# Fitting a minibinder to an alanine-rich helix on a cupin protein

A surface of alanine, valine, glycine and proline gives a binder little to hold: there are few long side chains to enclose, and much of the hydrogen bonding on offer comes from the backbone. This site, on a cupin type-2 domain-containing protein from Acidimicrobiales, posed that problem with a short helix and the strand following it, bordered by a few acidic residues.

The target sequence: MSNSNDTTQTAQTTHTTTAHVLPDPSRPYVLQRDEGVHHHFLDNLATTKIGATAGGAMSAVEFVAPKGFGPPLHQHDDEDEMMVILDGEIVFRSGDIETVARPGATVHLPHGVPHTFQVLSDTARMVSITASRSTPPKFAQMVAALGDHTDEPVLPAPMDIDPVEVAAVCAAHGIEVLGPPPAPLD

The starting binder: MIEIEEDGILLEFFYYSKDNWPIIGIAKDEDGENTYVIYKDEDGDYYLAKYSLSSKKLKTKKIKLD

The binder had 66 residues, so every higher residue number below belongs to the target. Its sheet and loops lay against the target's helix, P163 to H173, and strand, E176 to P180. Each design was compared with the parent sequence, the best one up to that point. All structures and outcomes were computed, with no affinity measurements behind them.

## Design 1

W21A, P22Y, T35W and L58N together ranked worse than the starting binder. Loop residue W21 had covered the target's P163, V177, G179 and P180; alanine left that patch, and Y22 took it over. W35 spread along the helix, and N58 traded packing on E165 for a hydrogen bond to D162 and contact with V164. The binder shifted, gaining some contacts but loosening I23 from V164 and V37 from A168. Moving the aromatic ring along the loop apparently could not make up for the other changes.

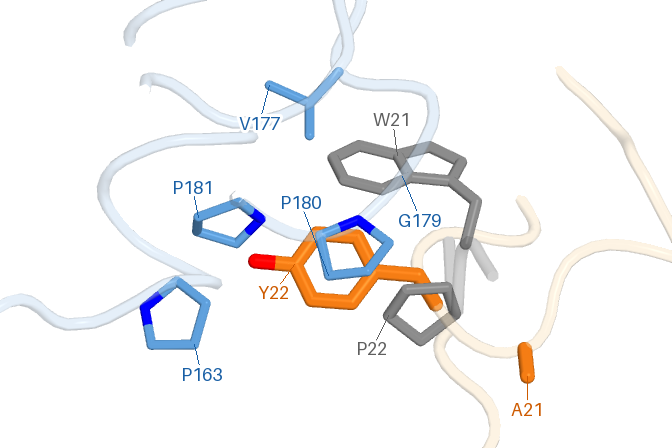
P22Y and W21A near target P163, V177, G179, P180 and P181, with the old binder laid onto the new pose (old side chains gray, new ones orange, target residues blue). Here and below, any dashes link polar atoms that lie close in one sampled model; the text counts only contacts that most of the models share.

## Design 2

The pair K18Y and T60R was predicted to stabilize the complex and became the parent sequence. In its loop, K18 had rested only on the target's P180, whereas tyrosine lay along L178, G179 and P180 and hydrogen-bonded to the L178 backbone. On strand 6, arginine replaced an unengaged threonine and formed a salt bridge with D162. Binder K28 also paired with D77. A flat ring suits an exposed stretch of backbone, and arginine suits an acidic rim, so either swap could have helped.

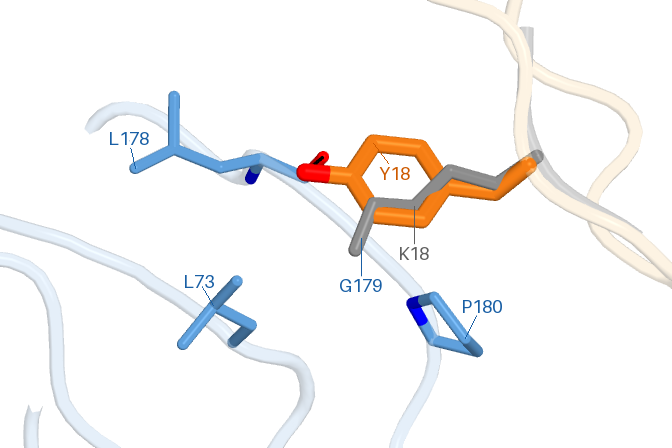
K18Y beside target L73, L178, G179 and P180.

## Design 3

With I23P and A49S, the design ranked worse. Proline in the loop kept isoleucine's contacts with target V164 and A167 and added P163, while position 49 on strand 5 still only grazed V164. Y18 lost L178, but T35 and V37 gained helix contacts. The contacts did not readily explain the decline; proline may have constrained the loop.

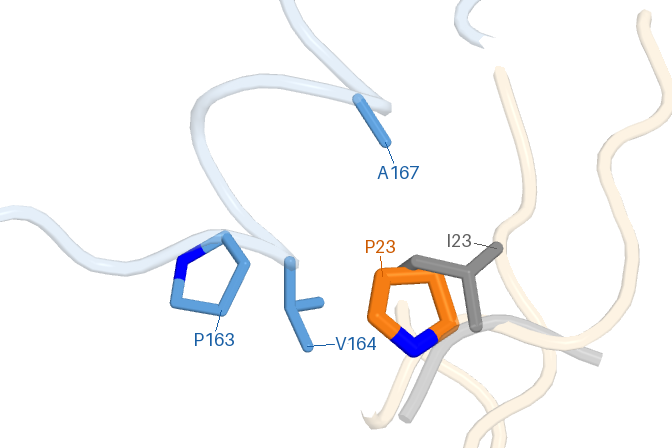
I23P with target P163, V164 and A167.

## Design 4

Combining F14P, D19E, W21M and R60S ranked far worse, and no reliable binding arrangement emerged. The swaps removed both the tryptophan covering the target's proline-rich patch and the arginine paired with D162. F14 had made no lasting contact and D19 had only brushed P180, so the first two losses were the likelier causes, although the new proline could have disturbed the fold.

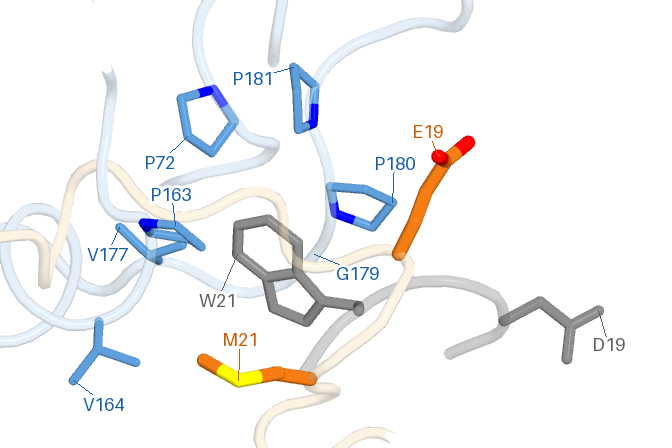
W21M and D19E, laid onto the earlier design's pose, near target P72, P163, V164, V177, G179, P180 and P181.

## Design 5

Y16R with S17D left the ranking essentially unchanged. Loop position 16 exchanged packing on the target's L178 for a salt bridge with E176, and position 17 stayed clear of the target. An exposed ion pair may have been worth about as much as the packing it replaced. Neither swap was kept.

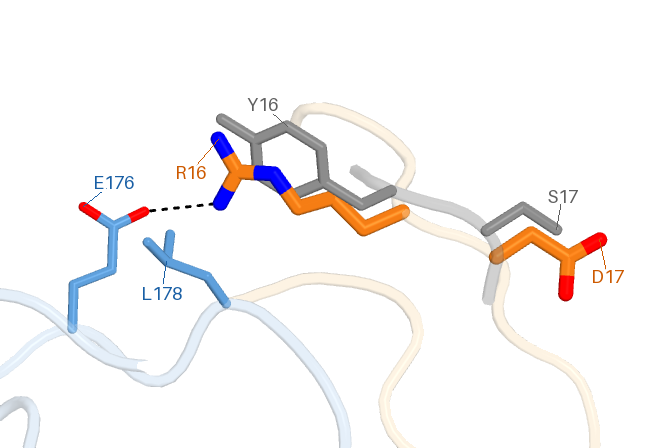
Y16R and S17D near target E176 and L178.

## Design 6

Y16R, I26V, D31S and T35S ranked better as a group, and all were carried into the new parent sequence. On strand 4, T35 had packed against the target's A168; serine hydrogen-bonded to that residue's backbone and sat against A171 and A172. R16 now only skimmed E176 and L178, V26 remained marginal, and S31 made no contact. Nearby packing rearranged, with V37 gaining A167 and W21 losing V177. A small hydroxyl side chain plausibly let the sheet settle onto the helix, but serine's contribution was not isolated.

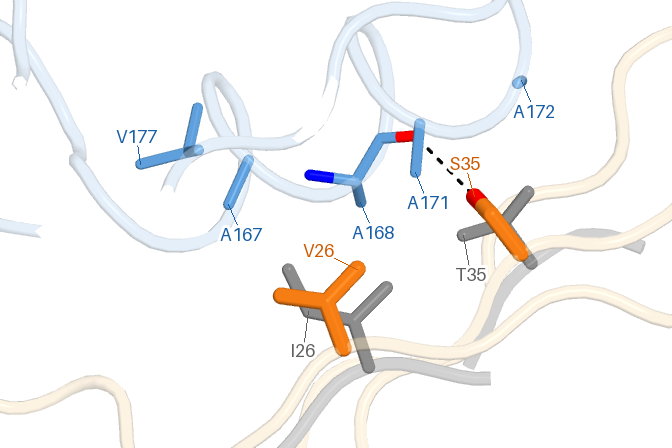
T35S and I26V facing target A167, A168, A171, A172 and V177.

## Design 7

The swaps E3K and I9E ranked about level with the parent sequence and were not adopted. These positions, on strands 1 and 2, had no lasting contact with the target before or after, which probably explained their tolerance of changes in charge.

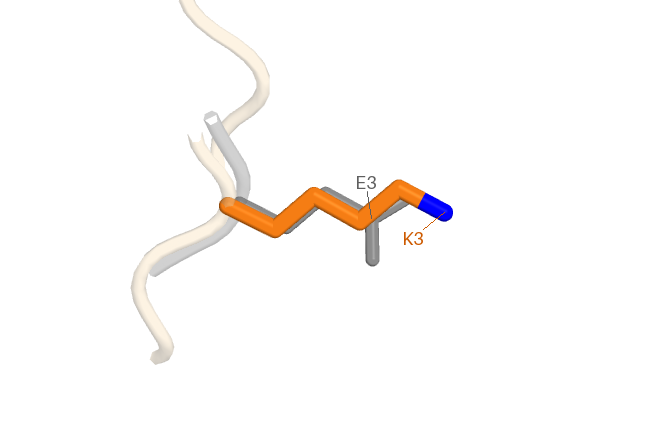
E3K, with no target residue close enough to be drawn.

## Design 8

K28R and S35E were predicted to destabilize the complex substantially. K28, on strand 3, had paired with the target's D77; arginine instead hydrogen-bonded to the backbone of A171 and A172. E35 still packed on the helix but lost serine's bond to A168, and L53 left H173. A carboxylate cannot donate a hydrogen bond to a backbone carbonyl and is costly to bury against alanines, though the lost salt bridge may have mattered too.

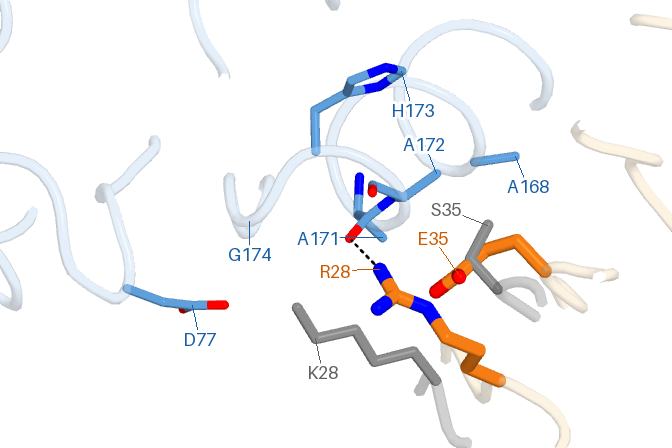
S35E and K28R near target D77, A168, A171, A172, H173 and G174.

## Design 9

The design carrying Y18N, S35E, L58W and R60Y ranked far worse and could not be placed on the target with confidence. It gave up the ring on the target's G179 and P180, the serine bond to A168 and the salt bridge to D162, while enlarging the side chain that had rested on E165. Glutamate at 35 was again suspect, but could not be singled out.

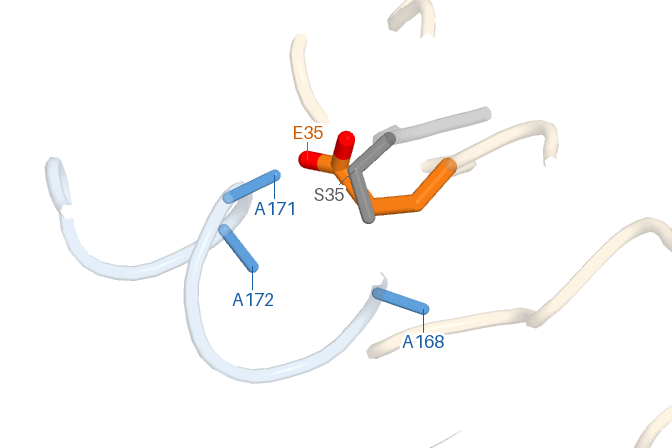
S35E with target A168, A171 and A172.

## Design 10

V37I and Y51L ranked far below the parent sequence. On strand 4, isoleucine touched the same target residues as valine: V164, A167 and A168. On strand 5, leucine retained tyrosine's contacts with A168 and V169 but fell short of A172, and L53 lost H173. Reduced coverage of the helix's end was one plausible cause, and crowding by the extra carbon at 37 another.

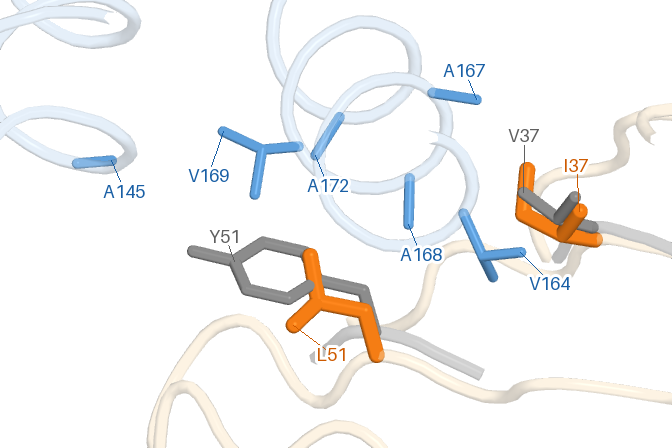
Y51L and V37I near target A145, V164, A167, A168, V169 and A172.

## Design 11

Together, S17D, Y18D, W21M and Y46T were predicted to destabilize the complex. D18 scarcely reached the target's P180, and M21 kept only G179 from a footprint that had included P163, P180 and P181. Positions 17 and 46 stayed out of contact. R16 gained a hydrogen bond to the V177 backbone, but this seemingly could not replace aromatic rings lying on prolines.

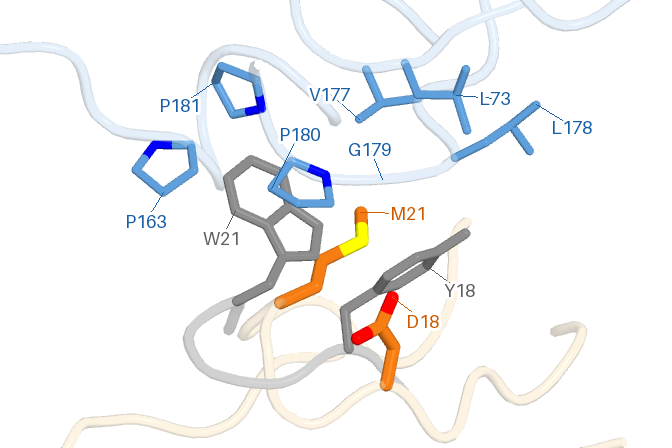
W21M and Y18D near target L73, P163, V177, L178, G179, P180 and P181.

## Design 12

A large fall in rank followed W21L and Y39M. Leucine, like methionine before it, held only the target's G179 and let go of the surrounding prolines. M39 on strand 4 still packed on V164, as tyrosine had. The visible loss was at 21, suggesting that hydrophobicity was no substitute for the breadth of an indole, though the swap at 39 may have contributed.

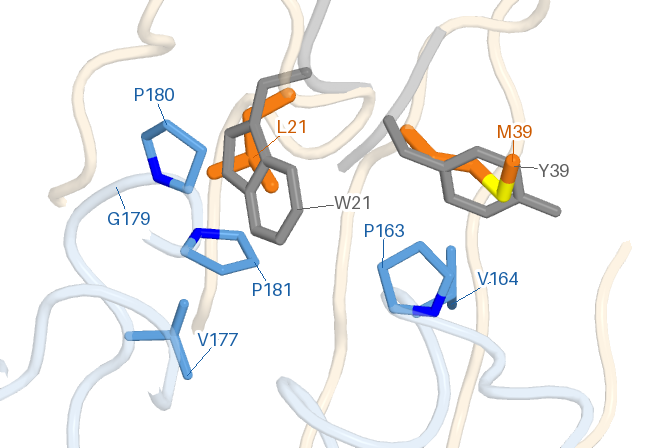
W21L and Y39M near target P163, V164, V177, G179, P180 and P181.

## Design 13

Y51W plus L53F ranked worse. W51 kept tyrosine's contacts with target A168, V169 and A172 and extended to H173, while F53 in the adjoining loop stayed on H173. Lost contacts therefore did not account for the result; the larger rings may have fitted the end of the helix less comfortably.

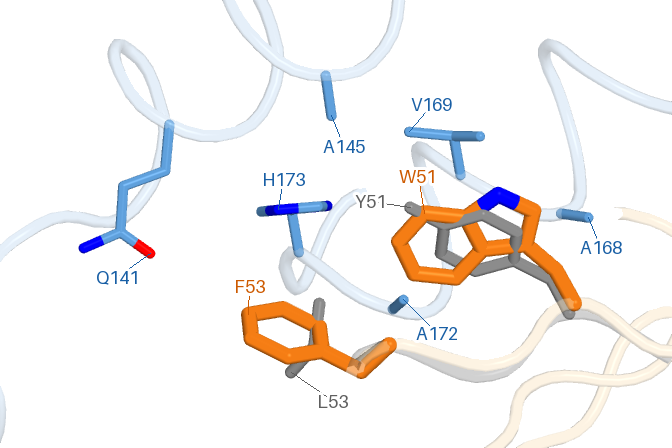
Y51W and L53F near target Q141, A145, A168, V169, A172 and H173.

## Design 14

The set V37I, L53N, L58M and R60I was predicted to destabilize the complex. I60 lost the salt bridge to the target's D162, and N53 moved from H173 to A172. I37 and M58 kept their predecessors' partners, although S35 lost A172. Weaker anchoring at both ends of the helix offered a reasonable explanation.

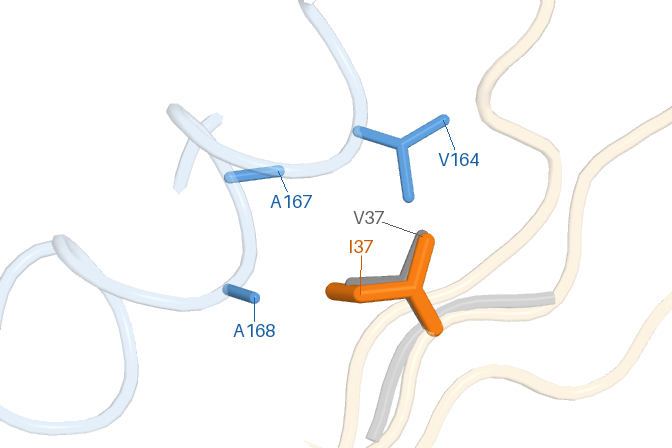
V37I against target V164, A167 and A168.

## Design 15

Y18F, P22L, V26A and L58N ranked much worse. F18 lay on the target's L178 and G179 but no longer on P180, and L22 lost proline's contact with P163. A26 and N58 only grazed A171 and E165, respectively. Binder K28 also left D77 and came close to the target's K138, a like charge. Thinner packing and repulsion probably added up, so the tyrosine hydroxyl could not be credited with the difference.

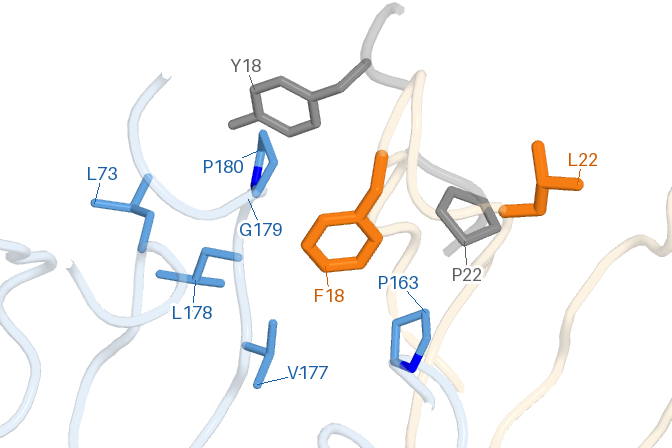
Y18F and P22L near target L73, P163, V177, L178, G179 and P180.

## Design 16

Introducing Y39I and A49V gave a design that ranked worse. Both new side chains packed on the target's V164, which A49 had only brushed, and K28 again approached K138. Extra contact at V164 brought no net benefit, perhaps because branched side chains fitted less well than a ring beside an alanine, or because of the nearby like charges.

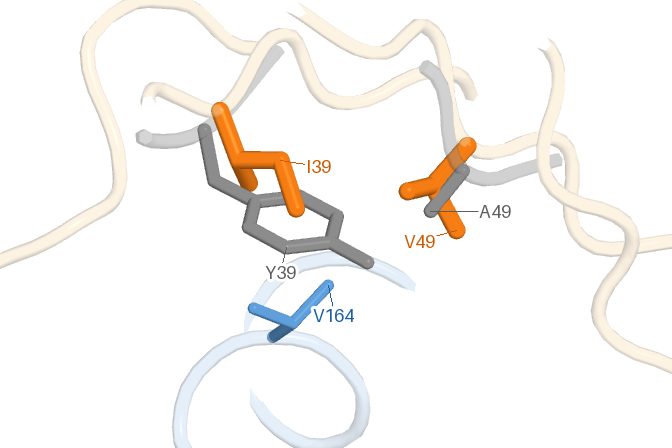
Y39I and A49V around target V164.

## Design 17

R16I, I23V, S35R and Y39W were predicted to destabilize the complex strongly. I16 remained peripheral, V23 added the target's A167, and W39 stayed on V164. R35 hydrogen-bonded to the backbone of A171 in place of A168, while K28 lost D77 and L53 lost H173. Those last two losses had also appeared in design 8, suggesting that a long side chain at 35 disturbed the fit around the helix's end.

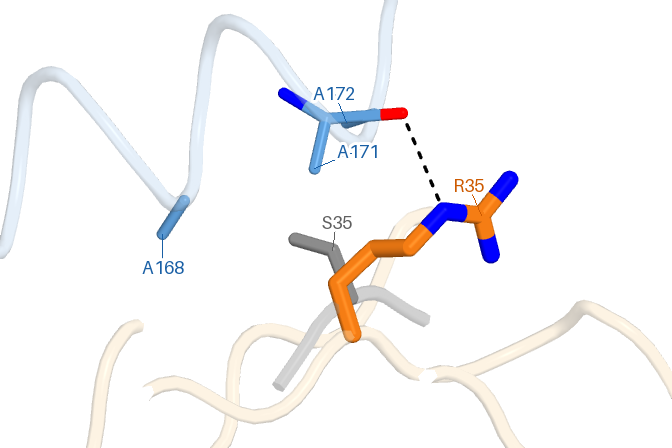
S35R against target A168, A171 and A172.

## Design 18

With R16A, Y39L, Y51S and L58M, the design ranked far worse and yielded no dependable model of the complex. R16 had been marginal, and methionine at 58 had preserved contact with the target's E165 in design 14. The likelier damage came from removing the tyrosines that covered V164 and the A168, V169 and A172 face.

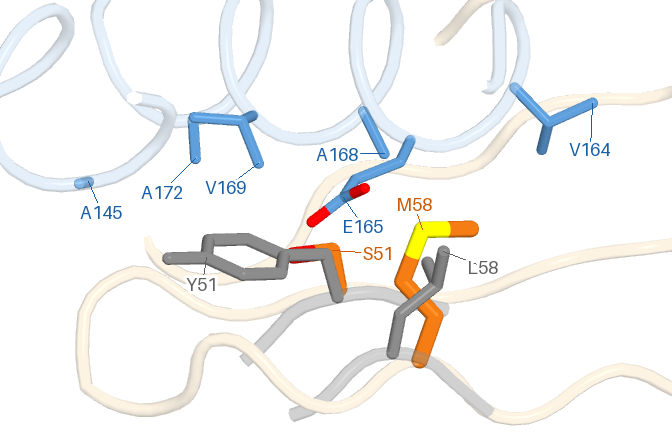
Y51S and L58M with target A145, V164, E165, A168, V169 and A172.

## What the target asked of a binder

Design 6 was the best overall, ranking better than the start with a confidently predicted interface. It carried K18Y and T60R from design 2, plus Y16R, I26V, D31S and T35S.

Its sequence: MIEIEEDGILLEFFYRSYDNWPIIGVAKDESGENSYVIYKDEDGDYYLAKYSLSSKKLKRKKIKLD

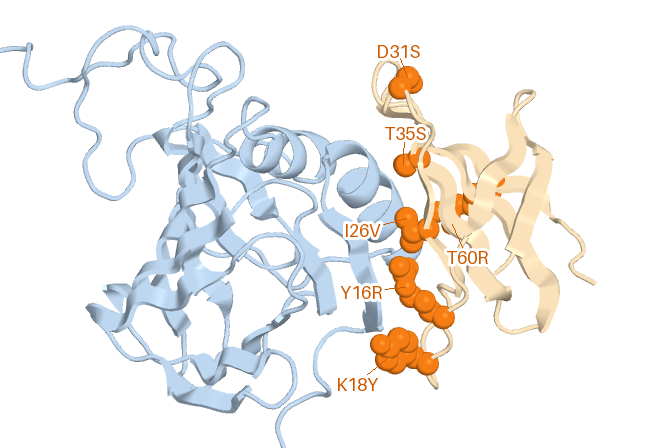
The final complex, with the target pale blue, the binder pale orange and side chains that differ from the start as orange spheres.

The predictions favored broad aromatic faces over the target's glycine and prolines: binder Y18 on G179 and P180, and W21 across P163 and G179 to P181, supported by P22 and I23 at the start of the helix. Along the helix they favored close fit, with a small hydrogen-bond donor at 35, valine at 37, tyrosines at 39 and 51, and leucines at 53 and 58. At the rim they favored positive charges placed to meet acids, K28 with the target's D77 and R60 with D162.

Since swaps always came in groups, these preferences were inferred from patterns. The predictions argued against shrinking W21, putting bulky or charged residues at 35, replacing the tyrosines, and giving up either salt bridge. Adding bulk against the helix was also disfavored, even where it added contacts.